# A minibinder interface on a Hyalangium SRPBCC protein

The target was an SRPBCC family protein from Hyalangium, possibly a single domain of it, with the sequence: MGQSHIRFRATLKAPIEVVFERLTDHEDMRNWPGVTGCRLVREGTPRNGVGAVRVVSHPFISVMEEVNLYEPPRRIGYSIIKGMPIRHQGIVTLVERGEQVDLDWEVKISSRVPLLAQAIGRFIQRGLGHVFATYFVPKVEETARARLRPPAQGAVR

The starting design was a 66-residue minibinder: DPEILHEEIEIDKNGIENLIQDLRMEDEEYGTIFIHLKQEITPSGELIIKGIIVKIKDNVFPFFFN

Folding the sequences together gives this model.
């Protein structure tokens, strides 16, 4: 049984609620570099929470993932349930630190197919860094800045 | 246990040695799985994965690294 353990970290200048909202908007993954589609085929409770199932499409593969841990605004966990001969668990943990959020993405993979877990692990490690640096972090930080503008003045005093 | 269908050492344009293997295995969930592996052989004899292609029925799952 081959195994791989990937850990990816990032820091975002954004409120934890904004980071979590963007991270868990499953169908928005269609806009990530390298993703060609993402469709929520089963709603969880809440919609994006435990029991949610998404089909994530890439040029040569689609995978079905189910949310199995949902603790807003701090943690989401998911597993691939169809698409490849592997066992997989991903967990993203967010921790507030002053004006920033530290993101910790941990993925564990195993497979009976020789070297497949290791290959997927290297692919994920390289892919996450690129996607986060070029798309996710900048996009979330800009969203946060746009939302943090002072609210319209004083409907209530 | 995977069965080795073919195995060779390929030397690329830069003189890098690669172990190429074609394997077959049976899985209770996925049936017959065909695997194509490419691993670099370092001067110290260490193997570094360079690519894997997994075929299950009509589906092909390629993973390559440079």
């Amino acid at each position: 049984m081959g195994q791989s353990h990937i850990r990816f970290r990032a820091t975002l200048k954004a409120p934890i609620e904004v980071v979590f909202e963007r991270l868990t908007d499953h169908e928005d993954m269609r806009n990530w570099p390298g993703v060609t589609g993402c469709r929520l085929v089963r709603e969880g409770t809440p919609r994006n929470g435990v029991g949610a199932v998404r089909v994530v499409s890439h040029p040569f593969i689609s995978v079905m993932e189910e949310v199995n841990l949902y603790e807003p605004p701090r943690r989401i966990g998911y597993s691939i349930i169809k698409g490849m001969p592997i066992r997989h668990q991903g967990i993203v943990t967010l921790v507030e630190r002053g004006e920033q959020v530290d993101l910790d993405w941990e993925v564990k993979i195993s497979s009976r197919v020789p070297l497949l877990a290791q290959a997927i692990g290297r692919f994920i490690q390289r892919g996450l860094g690129h996607v986060f640096a070029t798309y996710f972090v900048p996009k979330v930080e800009e969203t946060a800045r746009a939302r943090l503008r002072p609210p319209a003045q004083g409907a209530v005093r | 246990d995977p069965e080795i269908l073919h195995e060779e050492i390929e030397i690329d344009k830069n003189g890098i040695e690669n172990l190429i293997q074609d394997l077959r295995m049976e899985d209770e969930e996925y049936g017959t799985i065909f695997i194509h592996l490419k691993q670099e052989i370092t001067p110290s004899g260490e193997l570094i994965i360079k690519g894997i292609i997994v075929k299950i029925k009509d589906n092909v799952f390629p993973f390559f690294f440079n």

The site was largely hydrophobic. It comprised a target helix bearing L116, A119, I120, R122 and F123, the preceding loop from R112 to L115, a second loop from G83 to P85, and the neighbouring F60 and I61. The binder covered it with several strands and a loop.

All structures and outcomes here were computed, and none was tested by experiment. Each mutant was made from, and compared with, the best design so far, termed the incumbent.

## Binder strands facing the target helix

Mutant 1 carried V54W/F61V. Binder V54 lay against target L116, and F61 covered target I61, G83 and M84. Computed binding fell sharply, and no reliable pose emerged. Tryptophan may have crowded a small space, while valine probably could not span the surface that the ring had covered.

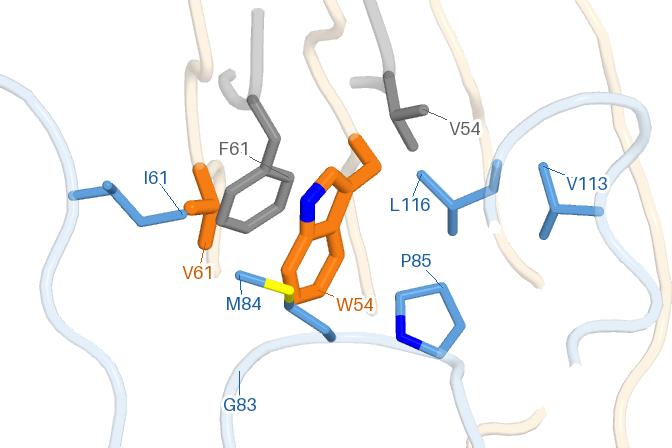
V54W/F61V near target I61, M84 and L116, with old side chains in gray, new ones in orange and target residues in blue. In every panel, a dashed line is a polar contact in that particular model; the description keeps to bonds found in a majority of the models.

Mutant 2, D27E/F63V, altered a salt bridge to target R112 and a ring nestled among target M84, L116, I120 and F123. It ranked far worse, with no dependable binding mode. Glutamate kept the charge, which made the loss of bulk at 63 the likelier cause, though the edits were not separated.

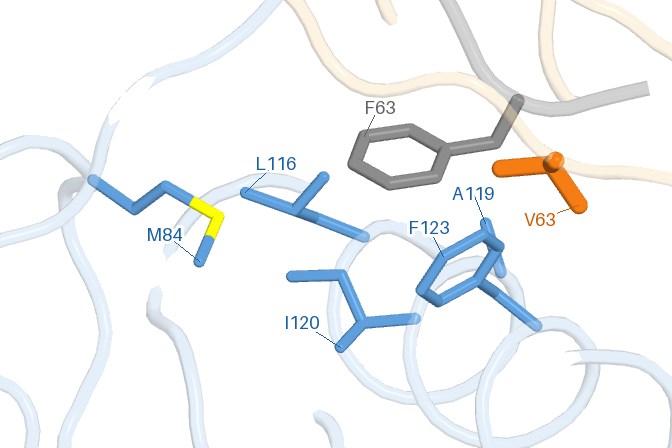
F63V among target M84, L116, I120 and F123.

In mutant 3, I52D/F63M replaced the same ring and an isoleucine resting on target L116. The pair was predicted to be very harmful and left the binder's placement uncertain. Burying a carboxylate against leucine is costly, and flexible methionine may have been a poor substitute for a flat ring.

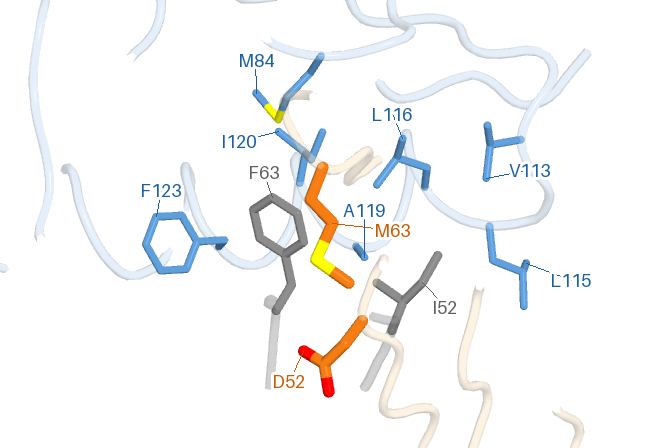
I52D/F63M laid onto the earlier design's pose, near target L116, I120 and F123.

Mutant 4 combined E28D/F65R. Binder E28 only grazed target R112, whereas F65 packed against target A119, R122 and F123. Computed binding went down, and the pose was unreliable. Arginine at 65 would have exchanged nonpolar packing for a positive charge near target R122, a plausible source of repulsion.

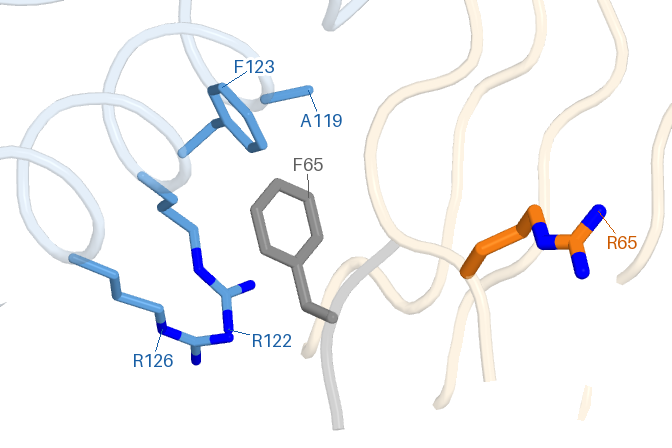
F65R laid onto the earlier design's pose, beside target A119, R122, F123 and R126.

Mutant 5, P2R/L37A/F63Y, changed the partners of target P114 and L115 along with the ring at 63. It ranked worse, although a pose was retained. R2 still met P114, A37 scarcely reached L115, and Y63 touched target I61, L116 and I120 but no longer M84 or F123. Binder L23 gained P114, I52 moved from L116 to L115, and V54 lost L116, suggesting a shifted interface that covered the start of the helix less well.

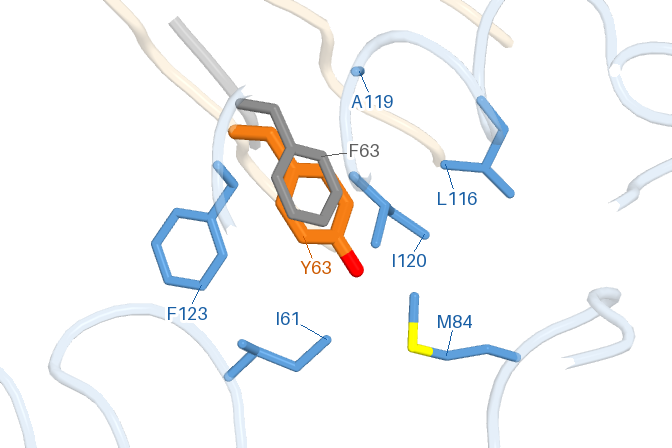
F63Y among target I61, M84, L116, I120 and F123.

## Around target L115

The edits of mutant 6, L37E/V54I/P62A, replaced residues packed on target L115, L116 and F60, respectively. Together they were expected to hurt severely, and no convincing complex formed in the model. A charge against L115 was an obvious liability, but the extra methyl group at 54 could also have contributed.

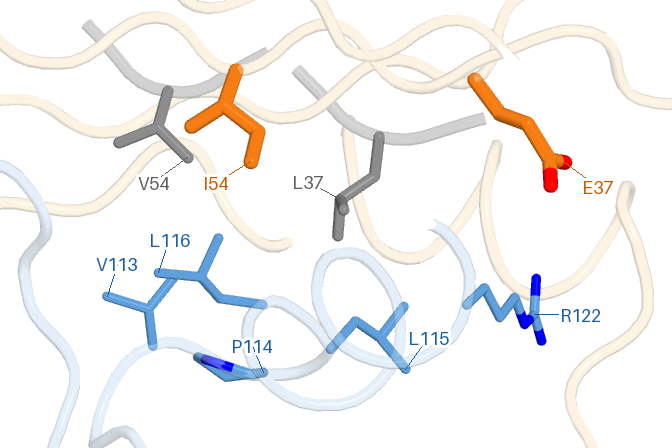
L37E/V54I near target P114, L115 and L116.

Mutant 7 was D27Y/Y30L/I49E. Besides the D27 salt bridge, it altered Y30, which lay on target M84 and P85 and hydrogen-bonded to the M84 backbone, and I49, which packed on target L115 and A119. Computed binding dropped steeply, without a trustworthy pose. Losing an ion pair, removing a ring and placing a charge on a nonpolar surface were each credible causes.

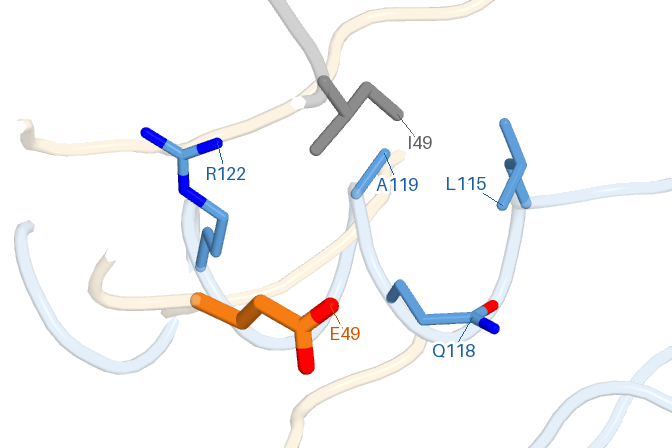
I49E laid onto the earlier design's pose, near target L115, A119 and R122.

P2E/L37P, in mutant 8, replaced the side chains touching target P114 and L115. This design ranked far worse and could not be placed with confidence. Proline lacks the amide hydrogen needed for regular strand pairing, so it may have disturbed the binder's sheet as well as the L115 contact.

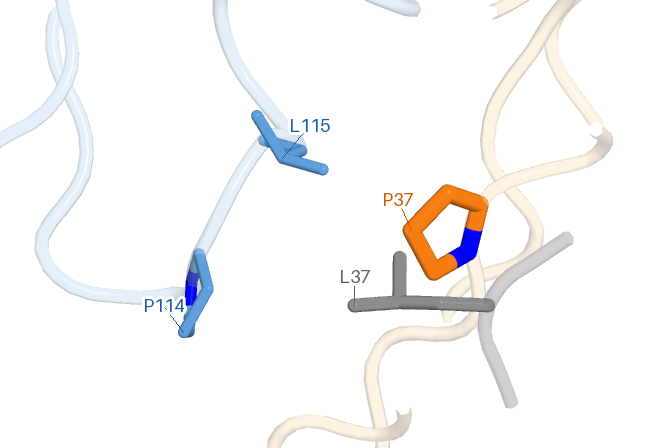
L37P laid onto the earlier design's pose, beside target P114 and L115.

## The target's G83–P85 loop and adjoining helix

Mutant 9 introduced H6F/Y30F/F61W. Binder H6 had no steady target contact, while Y30 and F61 both touched target M84 and its neighbours. Computed binding went up, and this became the incumbent. F30 gave up the hydrogen bond but stayed on M84 and P85, W61 kept target I61, G83 and M84, and binder V54 gained P85. F6 made no steady contact. The larger indole may have covered the loop more fully, though no edit could be credited alone.

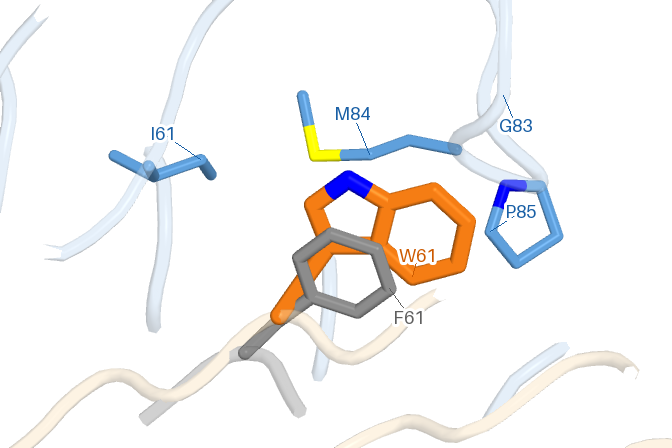
F61W against target I61, G83, M84 and P85.

Mutant 10 added E46D/I49L. Binder E46 had no persistent partner, and I49 now touched target L115 and Q118, with a backbone hydrogen bond to R122. The pair was predicted to be helpful and was carried forward. L49 kept that bond and packed on L115 and A119, while binder F63 traded target M84 for A119. Leucine's branching may have suited the helix better, although an indirect effect of D46, still without a partner, remained possible.

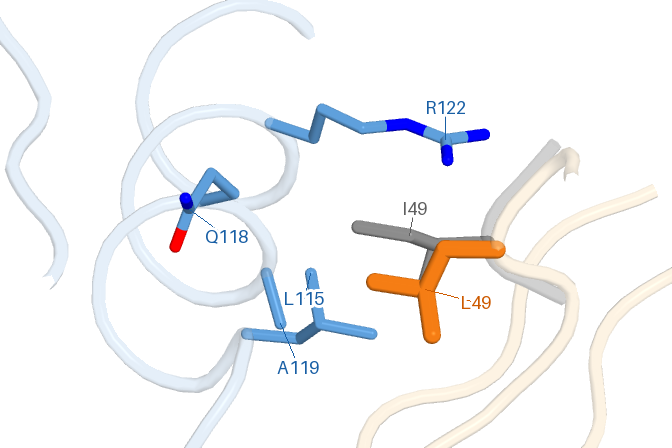
I49L beside target L115, Q118, A119 and R122.

In mutant 11, I52T/P62L/F63L changed a contact with target L116, a glancing one with target F60, and the ring on target L116, A119, I120 and F123. It ranked far below the incumbent and lacked a reliable pose. Smaller side chains at both 52 and 63 probably left L116 poorly covered.

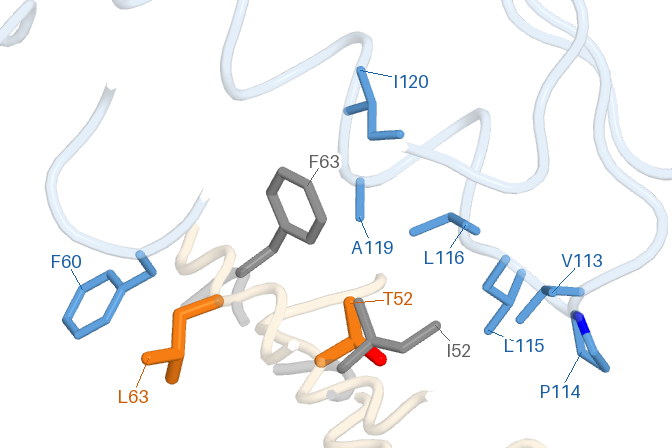
I52T/F63L near target L116, A119 and I120.

Mutant 12, D27N/L37A/F65L, altered the partners of target R112, of L115, and of A119 and R122. The combination was expected to hurt greatly, and the binding mode became uncertain. L37A had been compatible with a pose in mutant 5, so neutralising the salt bridge or removing the ring at 65 may have added to the cost.

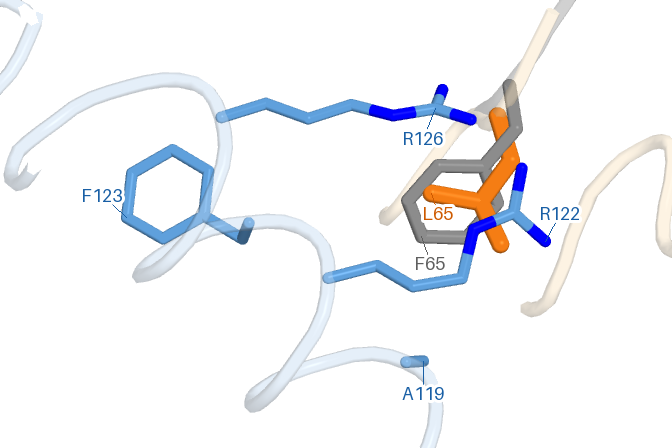
F65L laid onto the earlier design's pose, near target A119, R122 and F123.

## The target's R112–L115 loop and its surroundings

Mutant 13 carried L23K/M25L/L49K. Binder L23 brushed target P114, M25 lay on target R112 and V113, and L49 held its contacts with target L115, A119 and R122. Computed binding declined. K23 still only brushed P114, L25 lost V113, and K49 retained only L115. Binder V54 lost target P85 and L116, and W61 lost G83. New contacts from binder F30, L37 and I52 apparently did not compensate, and lysine near R122 may have unsettled the pose.

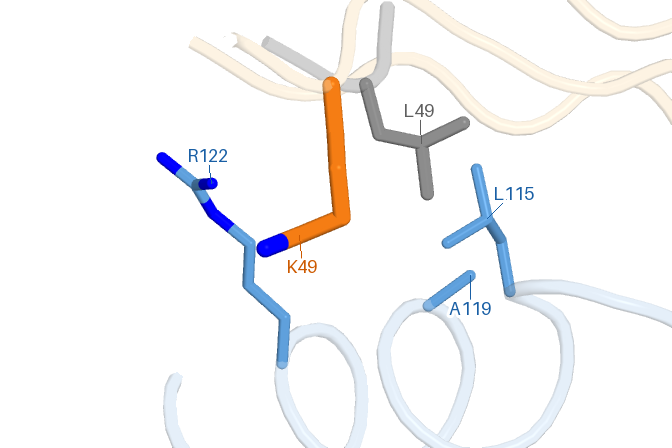
L49K beside target L115, A119 and R122.

Mutant 14, L23E/F30P/I56A, changed the light contact with target P114 and two side chains resting on target P85. It was predicted to be very harmful and gave no dependable pose. Proline and alanine probably left P85 underpacked, and proline may also have reshaped the binder's loop.

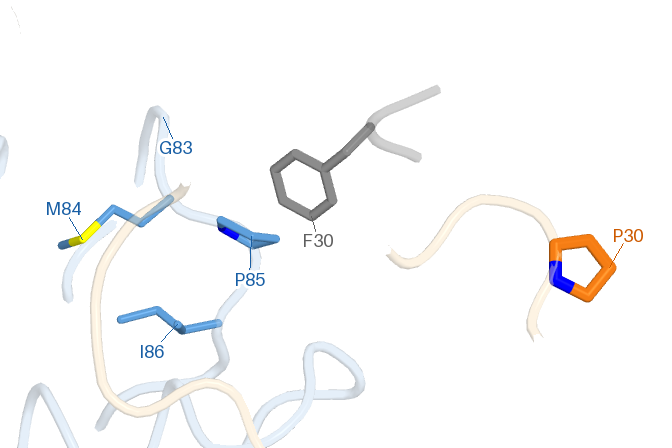
F30P laid onto the earlier design's pose, near target G83, M84 and P85.

In mutant 15, I35L/V54I replaced residues packed on target V113 and on target P85 and L116, respectively. It ranked far worse, yet kept a pose. L35 touched V113 and P114, I54 kept L116 but lost P85, and binder I52 gained L115. These modest changes did not explain so large a fall. V54I had also appeared in mutant 6, consistent with little spare room at 54.

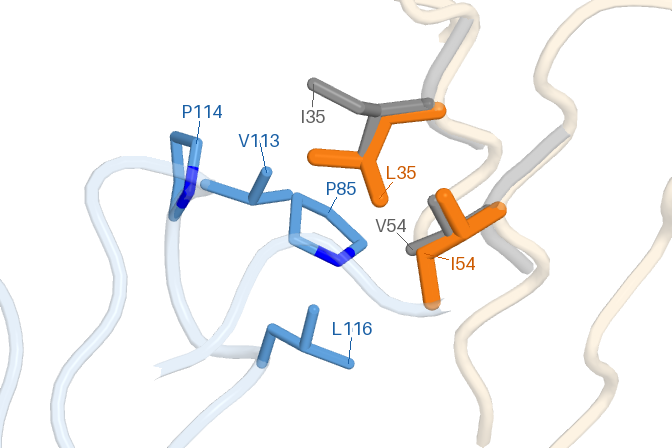
I35L/V54I near target P85, V113, P114 and L116.

## The binder's periphery and contact residues

Mutant 16, E10K/N14D/F34Y, changed three binder residues with no steady target contact. Computed binding rose, making it the new incumbent. The replacements likewise stayed clear of the target, so contacts offered no explanation. An effect on the binder's own fold or charge distribution was conceivable.

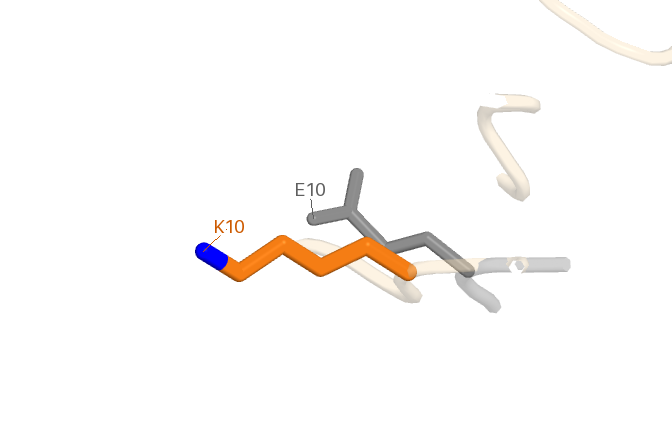
E10K, with no target residue close enough to be drawn.

Mutant 17 combined D27Y/Q39Y/L49D, altering the salt bridge to target R112 and two residues on target L115, of which L49 also met A119 and R122. These edits were expected to hurt badly, and no credible pose remained. As in mutant 7, the ion pair was removed and an acid placed at 49, where nearby R122 apparently could not offset the damage.

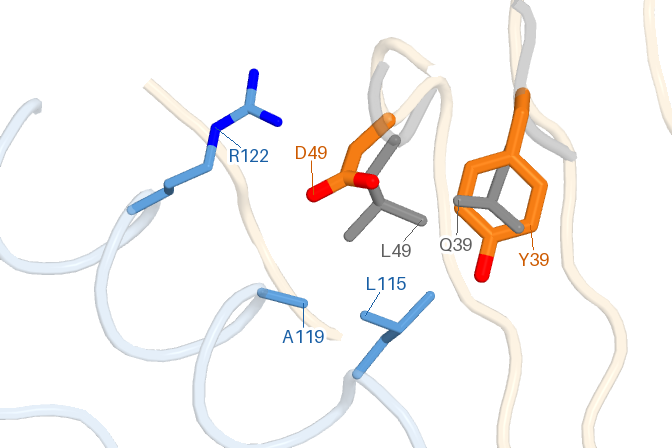
Q39Y/L49D laid onto the earlier design's pose, near target L115, A119 and R122.

Mutant 18, F30Y/W61Y/P62Y, replaced the two rings on target M84 and the proline grazing target F60. It ranked far worse, with its placement unresolved. Tyrosine at 30 had been accommodated in the starting design, so suspicion fell more on a hydroxyl at 61 or the loss of proline's backbone constraint at 62.

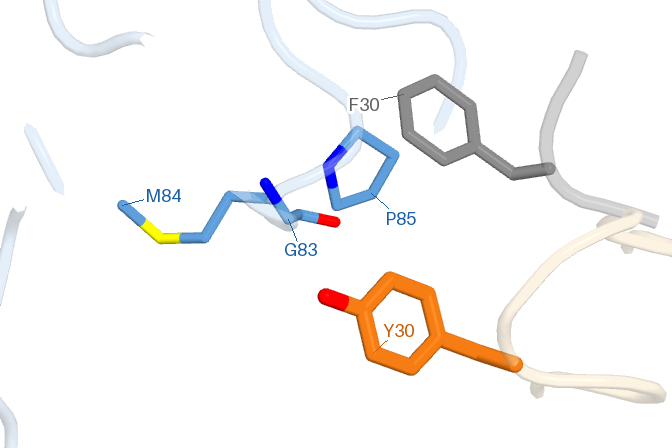
F30Y laid onto the earlier design's pose, beside target G83, M84 and P85.

Mutant 19 was E26R/F30L/F63L. Binder E26 lay at the fringe of target R112, F30 covered target M84 and P85, and F63 touched target I61, L116, A119 and I120. Computed binding fell a long way, leaving no reliable pose. Leucine probably could not match either ring's surface, and R26 may have been repelled by R112.

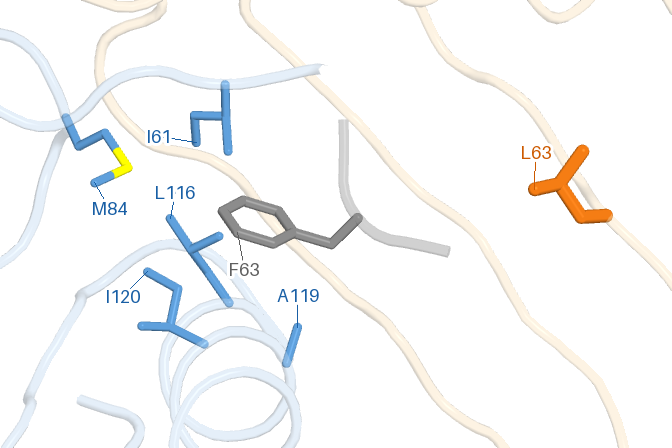
F63L laid onto the earlier design's pose, among target I61, L116, A119 and I120.

## The resulting interface

Mutant 16 was the best design overall. It carried H6F/E10K/N14D/Y30F/F34Y/E46D/I49L/F61W, had a confidently predicted interface, and ranked far better than the start.

Its sequence was: DPEILFEEIKIDKDGIENLIQDLRMEDEEFGTIYIHLKQEITPSGDLILKGIIVKIKDNVWPFFFN

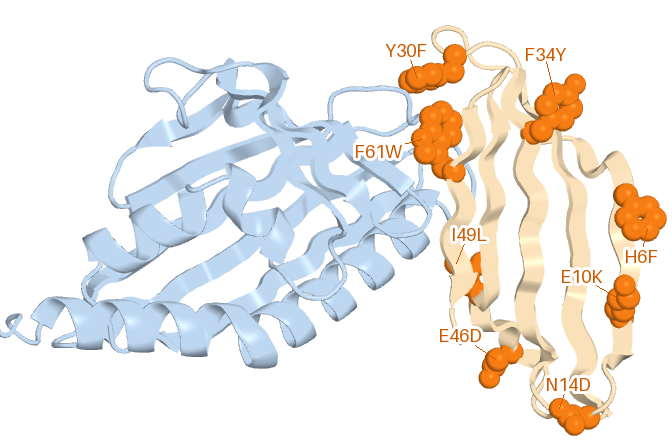
The final complex, with the target in pale blue, the binder in pale orange and side chains differing from the start as orange spheres.

Because edits always came in groups, the preference at any one position was an inference. The predictions favored aromatic cover of the target's G83–P85 loop and helix, with phenylalanine at binder positions 30, 63 and 65 and tryptophan at 61. Every mutant that replaced F63 or F65 ranked worse, whereas the tyrosine hydrogen bond at 30 appeared dispensable.

Between the rings, the predictions favored closely fitted aliphatic side chains: binder M25, I33 and I35 on target V113, L37 and L49 on L115, I52 and V54 on L116, and I56 on P85. The best design also kept the salt bridge from binder D27 to target R112, the backbone hydrogen bond from position 49 to target R122, and proline at 62. The changes to avoid, as predicted, were charges at 37, 49, 52 or 65, proline at 30 or 37, extra bulk at 54, and aliphatic replacements for the rings.